# Mutating a minibinder against DedD

The starting design was a 71-residue minibinder that laid its third and fourth helices, and the loop leading into the third, against a largely helical patch of the cell division protein DedD. The structures and outcomes described here were all computed, with no binding measurements behind them.

Target sequence: MRKSWDEYFLDIADVVATRSTCNKLAVGCVIVKERAIVSTGYNGSIQGHEHCTEVGCLLNEQGRCIRTIHAEQNAIIHARRNEIQGATAYVTHEPCETCSKLLNQAGVRRIVFSHPYKNERNRVFLQGVEVVHLARE

Starting design: SEFAAYLDALSPEQREAVRAQVRIDNRESGGKMTWLELFQSAMRANGLEYDGELDPADIVLFMLEAFREDQ

Computed backbone of the complex, before any changes:
Amino acid sequence: MRKSWDEYFLDIADVVATRSTCNKLAVGCVIVKERAIVSTGYNGSIQGHEHCTEVGCLLNEQGRCIRTIHAEQNAIIHARRNEIQGATAYVTHEPCETCSKLLNQAGVRRIVFSHPYKNERNRVFLQGVEVVHLARE
Amino acid sequence: SEFAAYLDALSPEQREAVRAQVRIDNRESGGKMTWLELFQSAMRANGLEYDGELDPADIVLFMLEAFREDQ
Repeated sequence: MRKSWDEYFLDIADVVATRSTCNKLAVGCVIVKERAIVSTGYNGSIQGHEHCTEVGCLLNEQGRCIRTIHAEQNAIIHARRNEIQGATAYVTHEPCETCSKLLNQAGVRRIVFSHPYKNERNRVFLQGVEVVHLARE
Repeated sequence: SEFAAYLDALSPEQREAVRAQVRIDNRESGGKMTWLELFQSAMRANGLEYDGELDPADIVLFMLEAFREDQ
């Protein structure tokens, strides 16, 4: 049976997350427009500098590593300006408040995720953005 | 972050020069340069290079202001 497009791209986000440099939580993000991948990002430094395994993790109250860069932010900066407008972001984990703001302001109009955020405070920044929680087996 | 402090230390003239260059490059490339490419190219064109760790969130925030004026 063929996977839906949303399942397909979330599976790709899972693969992207395997490159994460954070041992506490691996996050992947895939930005898609018109069924074509615009960009990908995983949490961690894009320059290959020291990571949590080398220098230890600094975690916020939600258990997310604040030493590394979020997958969503990496995906945005590697997107072409004309392709991110109106795009869908597929993220393994629902974006936090900061990343929700950034995705919205960058022009993303739809967000699909597998693992929900701890609360719904991020949703205040996603007005005008379609938000889909895709429960997977 | 150190990168955010670096950007904050730029003069208003330096920031606008970089953002103006971003707008020119984005327009001339037809929107085909990435956000990161636009940022780094505009910084380099203005003699502004940062050797430390870049913070994507700060790049996004900086670039959003450049694109607002491109309206």

Binder loop residues G30 to M33 hydrogen-bonded through their backbone to target R80, R81 and N82. On binder helix 3, W35 and L36 met the surface around target I77. Helix 4 set P56 and V60 against a largely hydrophobic stretch including target I76, I77 and L102, while its L64 reached target Q105 and its F67 target R81.

## W35Y

Predicted affinity diminished with W35Y relative to the start. The tryptophan had lain against target I76, I77, R81 and A106. Tyrosine lost I76, A106 and a backbone hydrogen bond to I77, suggesting that its smaller ring could not span the site.

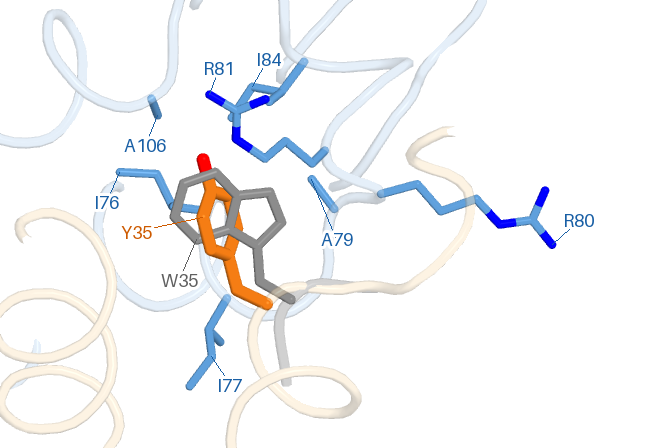
W35Y beside target I76, I77, R81 and A106, with the old side chain gray, the new one orange and target residues blue. Throughout, dashed lines are the polar contacts of just the one model drawn; a bond that most other predictions lack is treated as absent in the text.

## D55L

D55L raised a flag for a large predicted loss of affinity. This loop aspartate had made no steady target contact, yet the candidate could not be placed reliably. Contacts do not explain that, though an aspartate just before helix 4 may cap it, as leucine cannot.

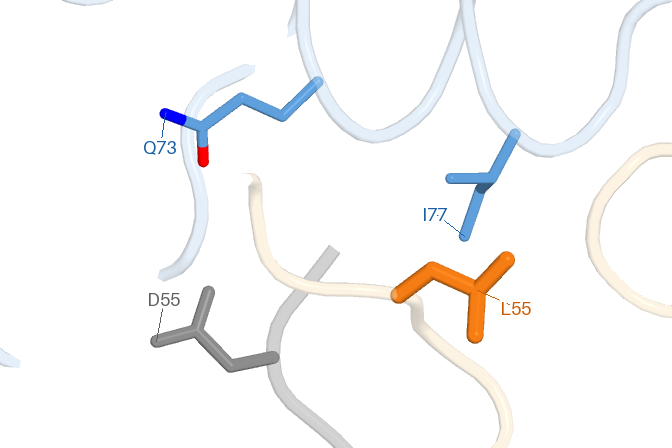
D55L laid onto the earlier design's pose, with target Q73 and I77.

## F67K

F67K was modelled as a looser binder than the start. The phenylalanine had rested against target R81, and with lysine the binding mode became uncertain. Trading an aromatic ring for a positive charge beside arginine was plausibly unfavorable.

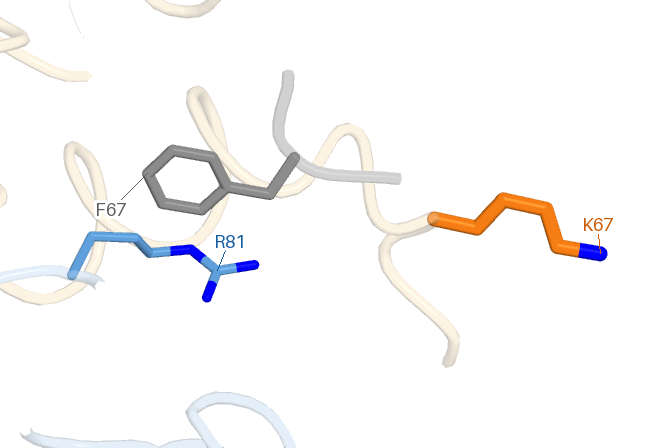
F67K laid onto the earlier design's pose, with target R81.

## N26D, K32S and A57H

Together, N26D, K32S and A57H pushed predicted binding upward, and this candidate became the working design. Each position kept its target partner: R81 for residue 26 on helix 2, R80 for the backbone of loop residue 32, and Q73 for residue 57 on helix 4. Binder G31 gained a hydrogen bond to target N82, while binder L61 eased off target L102. Adding an acid and removing a lysine near arginines may have helped, but no mutation was tested alone.

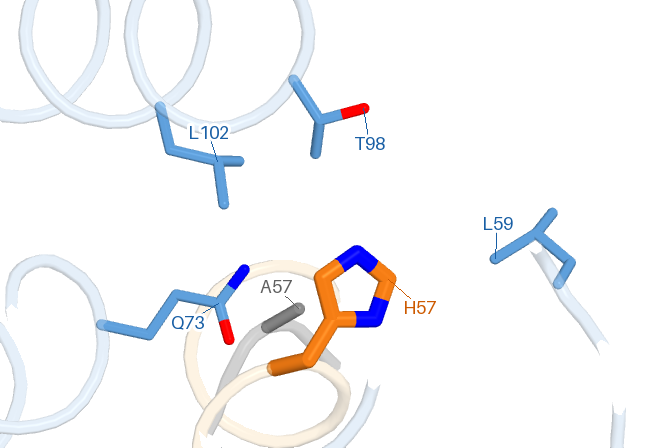
A57H with target Q73, T98 and L102.

## L64I

With L64I, the binder was expected to bind less avidly than the working design. Both isomers touched target Q105, and binder H57 even gained a hydrogen bond to target Q73, so the contacts offer no explanation. Beta-branched isoleucine may have suited helix 4 less well here.

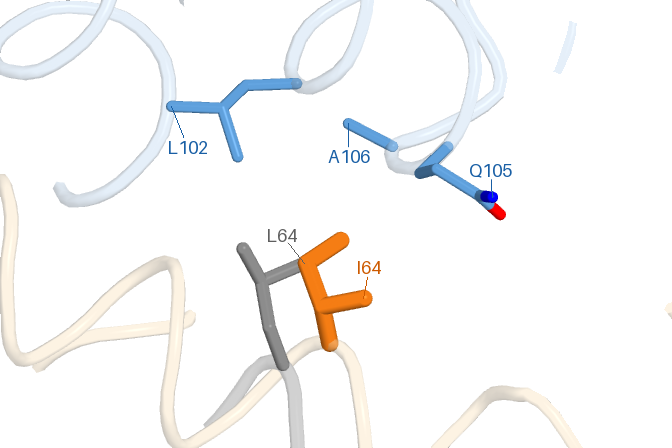
L64I with target L102, Q105 and A106.

## M33Q, T34Y and W35L

The computed interface with M33Q, T34Y and W35L was far worse than the working design's. M33 had made a backbone hydrogen bond to target R81, T34 had covered target H78 to R80, and W35 had bridged target I76 and A106. The candidate found no dependable placement. Losing the large ring is a reasonable suspect, though the effects were not separated.

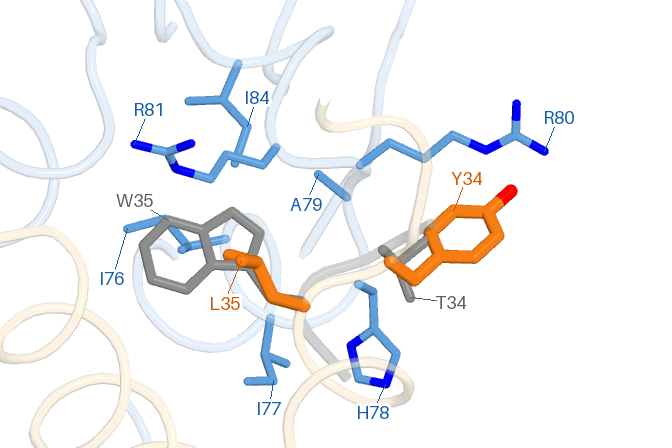
W35L and T34Y with target I76 through R81.

## L36A, H57D and D58E

Predicted affinity fell steeply with L36A, H57D and D58E. L36 had leaned on target I77 and H57 on target Q73, while D58 had no steady partner. Afterwards the binder's position was unresolved. Alanine would cover less of target I77, but the helix 4 mutations could also have contributed.

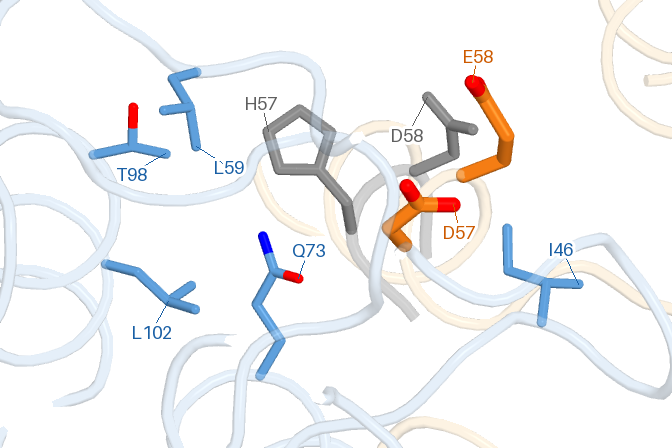
H57D and D58E with target Q73, T98 and L102.

## W35V

W35V was flagged for a large loss of predicted affinity. Valine kept target I76, I77 and the backbone bond to A79, but no longer reached R81 or A106. Helix 4 contacts also shifted, with gains at binder H57 and L64 and a loss at P56. As with tyrosine, the missing reach of the indole seemed to matter.

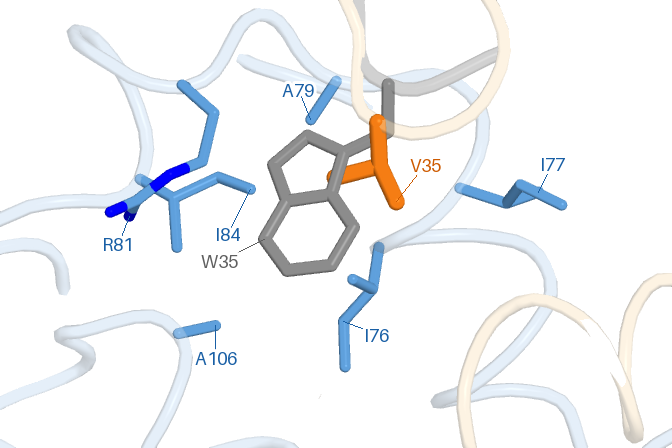
W35V with target I76, I77, R81 and A106.

## L38V, V60Y and L61K

L38V, V60Y and L61K drove modelled binding sharply downward. V60 had sat against target I76 and L102, whereas L38 and L61 only grazed target R81 and L102, respectively. No trustworthy arrangement emerged for the candidate. Tyrosine may have been too bulky, although it cannot be blamed alone.

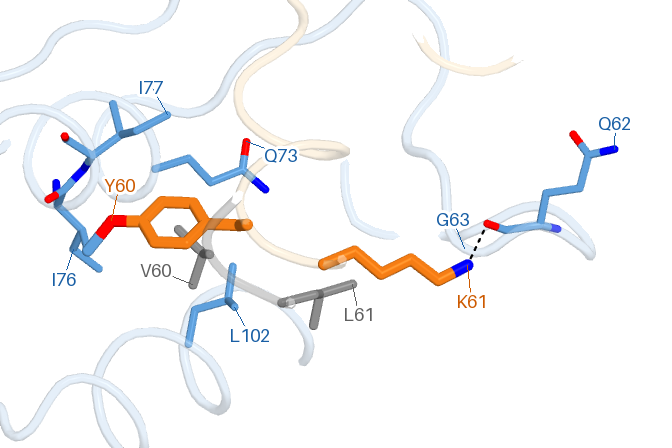
V60Y and L61K with target Q73, I76, I77 and L102.

## G31D, L61F and F67Y

The binder carrying G31D, L61F and F67Y was expected to bind far less avidly than the working design. The G31 backbone had bonded to target R81 and N82, F67 had met target R81, and L61 had been marginal. The new complex was too uncertain to read. Aspartate might have strained a loop conformation that comes easily to glycine, but the aromatic mutations remain suspects too.

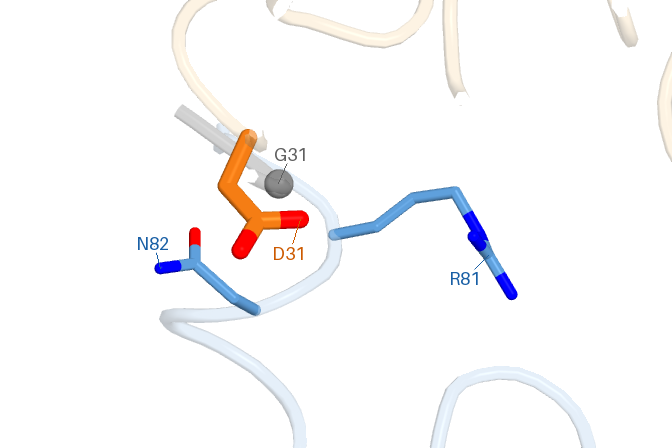
G31D with target R81 and N82.

## P56F

P56F gave a much poorer predicted interface than the working design. At the start of helix 4, proline had touched target Q73, N74 and I77, while phenylalanine met I69, I77 and H78. New contacts from binder H57 and V60 did not compensate. Proline's compactness and its talent for starting helices were probably useful here.

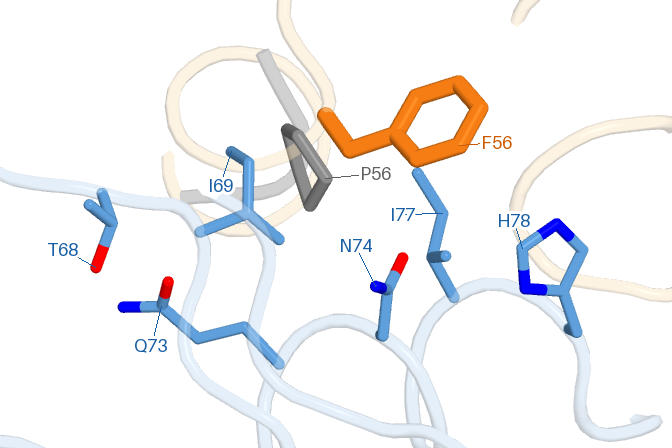
P56F with target I69, Q73, N74, I77 and H78.

## V60I

Predicted affinity improved greatly with V60I, which was carried into the working design. Valine had touched target I76 and L102, and isoleucine kept both while adding Q73 and I77. One extra carbon apparently filled spare room between helix 4 and the target while preserving the branched, hydrophobic shape.

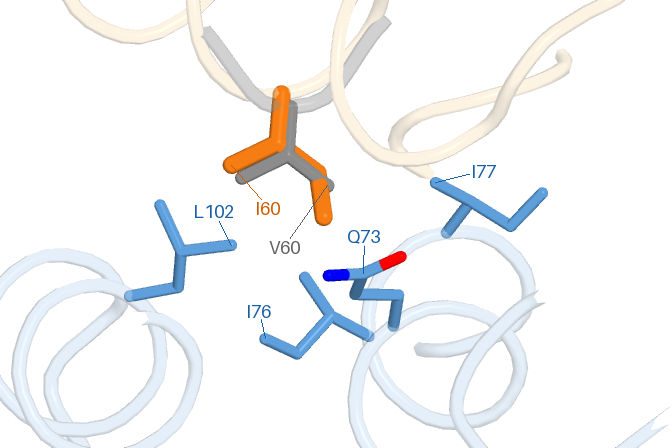
V60I with target Q73, I76, I77 and L102.

## L36I, P56I and I60T

L36I, P56I and I60T signalled a large loss in computed affinity. All three original side chains had touched target I77, and the candidate had no convincing docked position. Threonine would bring a hydroxyl to a greasy surface, while the isoleucines could have disturbed the neighboring fit.

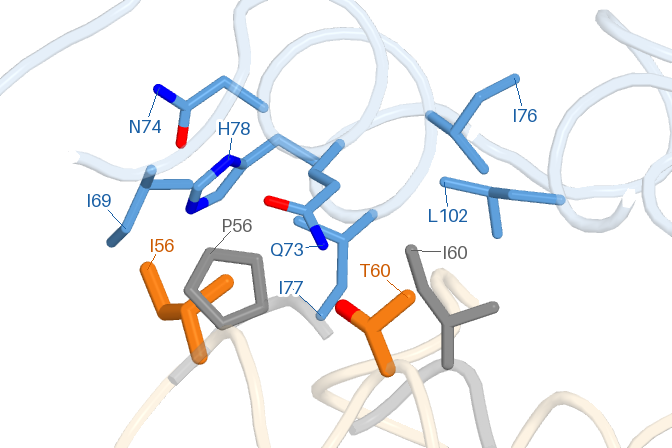
P56I and I60T with target I69, Q73, I76, I77 and L102.

## G31A, T34K and E53S

G31A, T34K and E53S left the binder modelled about on par with the working design, and were not kept. A31 lost the backbone bond to target R81 but touched that residue and stayed bonded to N82. K34 covered target H78 to R80 as threonine had. Residue 53 traded its contact with target Q47 for a faint one with I46. These loop positions seemed tolerant, unless opposing effects cancelled.

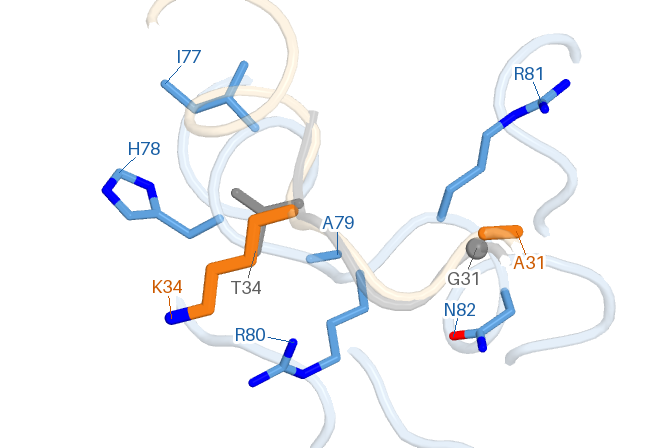
T34K and G31A with target H78 through N82.

## T34Q, I60L and F67Q

T34Q, I60L and F67Q sent predicted binding a long way down. Q34 gave up target R80 but hydrogen-bonded to the H78 backbone, L60 kept isoleucine's partners, and Q67 only brushed target R81 and Q105. Binder L38 gained contact with R81. The lost aromatic ring or leucine's different shape could have been responsible, since the same neighbors need not mean the same fit.

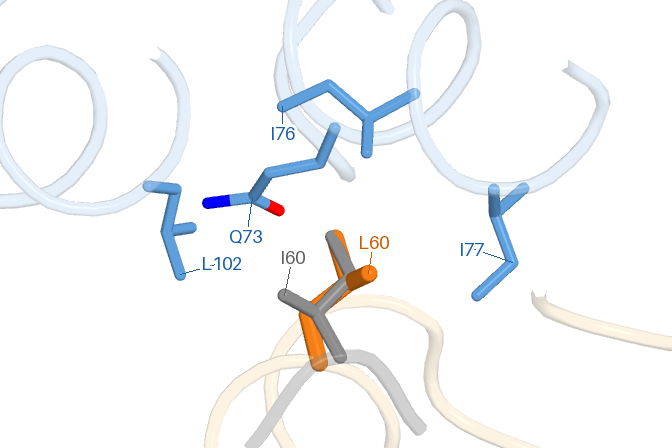
I60L with target Q73, I76, I77 and L102.

## L64Y

The L64Y candidate was expected to bind much less avidly than the working design. Tyrosine met target Q105 just as leucine had, leaving the drop unexplained by contacts. Taken with L64I, it suggested a preference for leucine's particular shape.

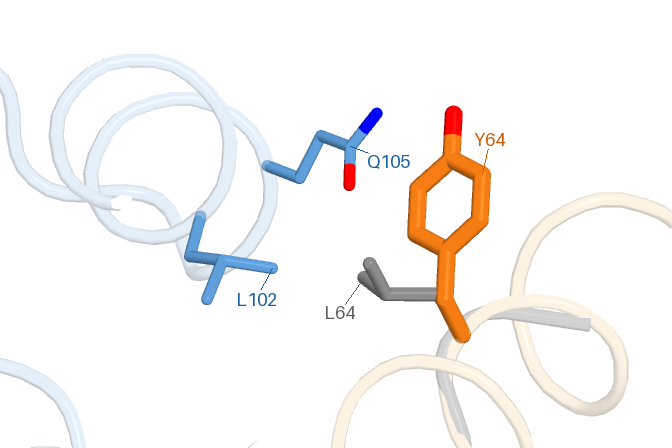
L64Y with target L102 and Q105.

## L36M, L38V and L61K

The modelled interface with L36M, L38V and L61K was far worse than the working design's. M36 retained target I77, V38 lost a slight touch on target R81, and K61 stayed at the fringe of target L102. Farther off, binder G31 and M33 lost their bonds to the target backbone at R81 and N82, suggesting that the mutations had indirectly unsettled the loop.

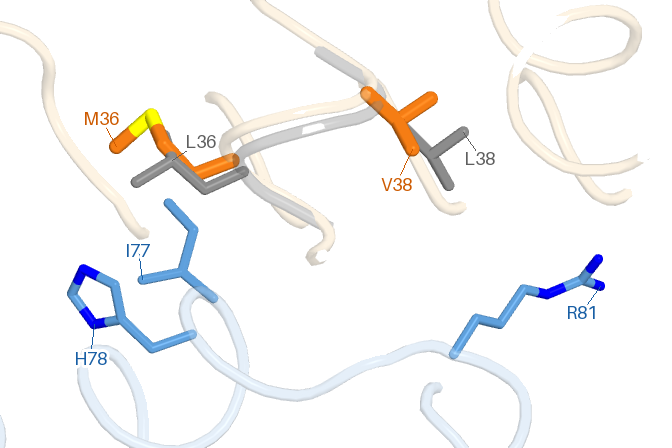
L36M and L38V with target I77, H78 and R81.

## What the predictions favor

The best design carried N26D, K32S, A57H and V60I: SEFAAYLDALSPEQREAVRAQVRIDDRESGGSMTWLELFQSAMRANGLEYDGELDPHDIILFMLEAFREDQ

It was predicted to bind far better than the start, through a confidently modelled interface in which binder D26 formed a salt bridge with target R81 and binder H57 touched target Q73 and T98.

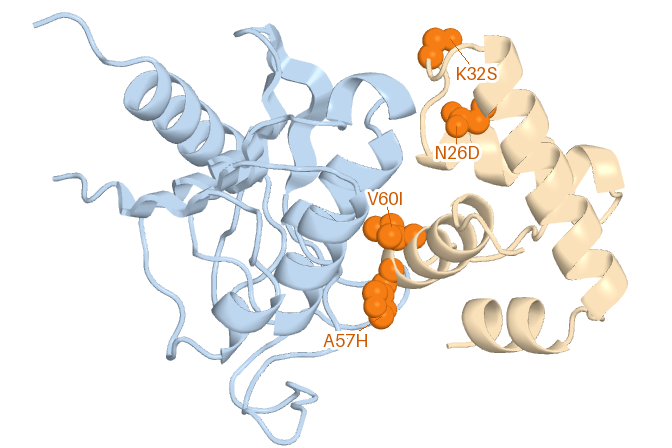
The final complex, with the target pale blue, the binder pale orange and side chains that differ from the start as orange spheres.

The predictions favor closely fitted hydrophobic side chains over target I76, I77 and L102: tryptophan at binder position 35, proline at 56 and isoleucine at 60. Leucine probably belongs at 36, though it was never changed alone. They also favor leucine at 64, phenylalanine at 67 and perhaps an acid at 26, with a loop whose backbone can pair with target R81 and N82. Binder positions 34 and 53 appear more forgiving.

They disfavor shrinking W35, enlarging P56, reshaping L64 and putting lysine at 67 beside target R81. They also argue against leucine in place of D55, a residue that mattered without any steady contact with the target.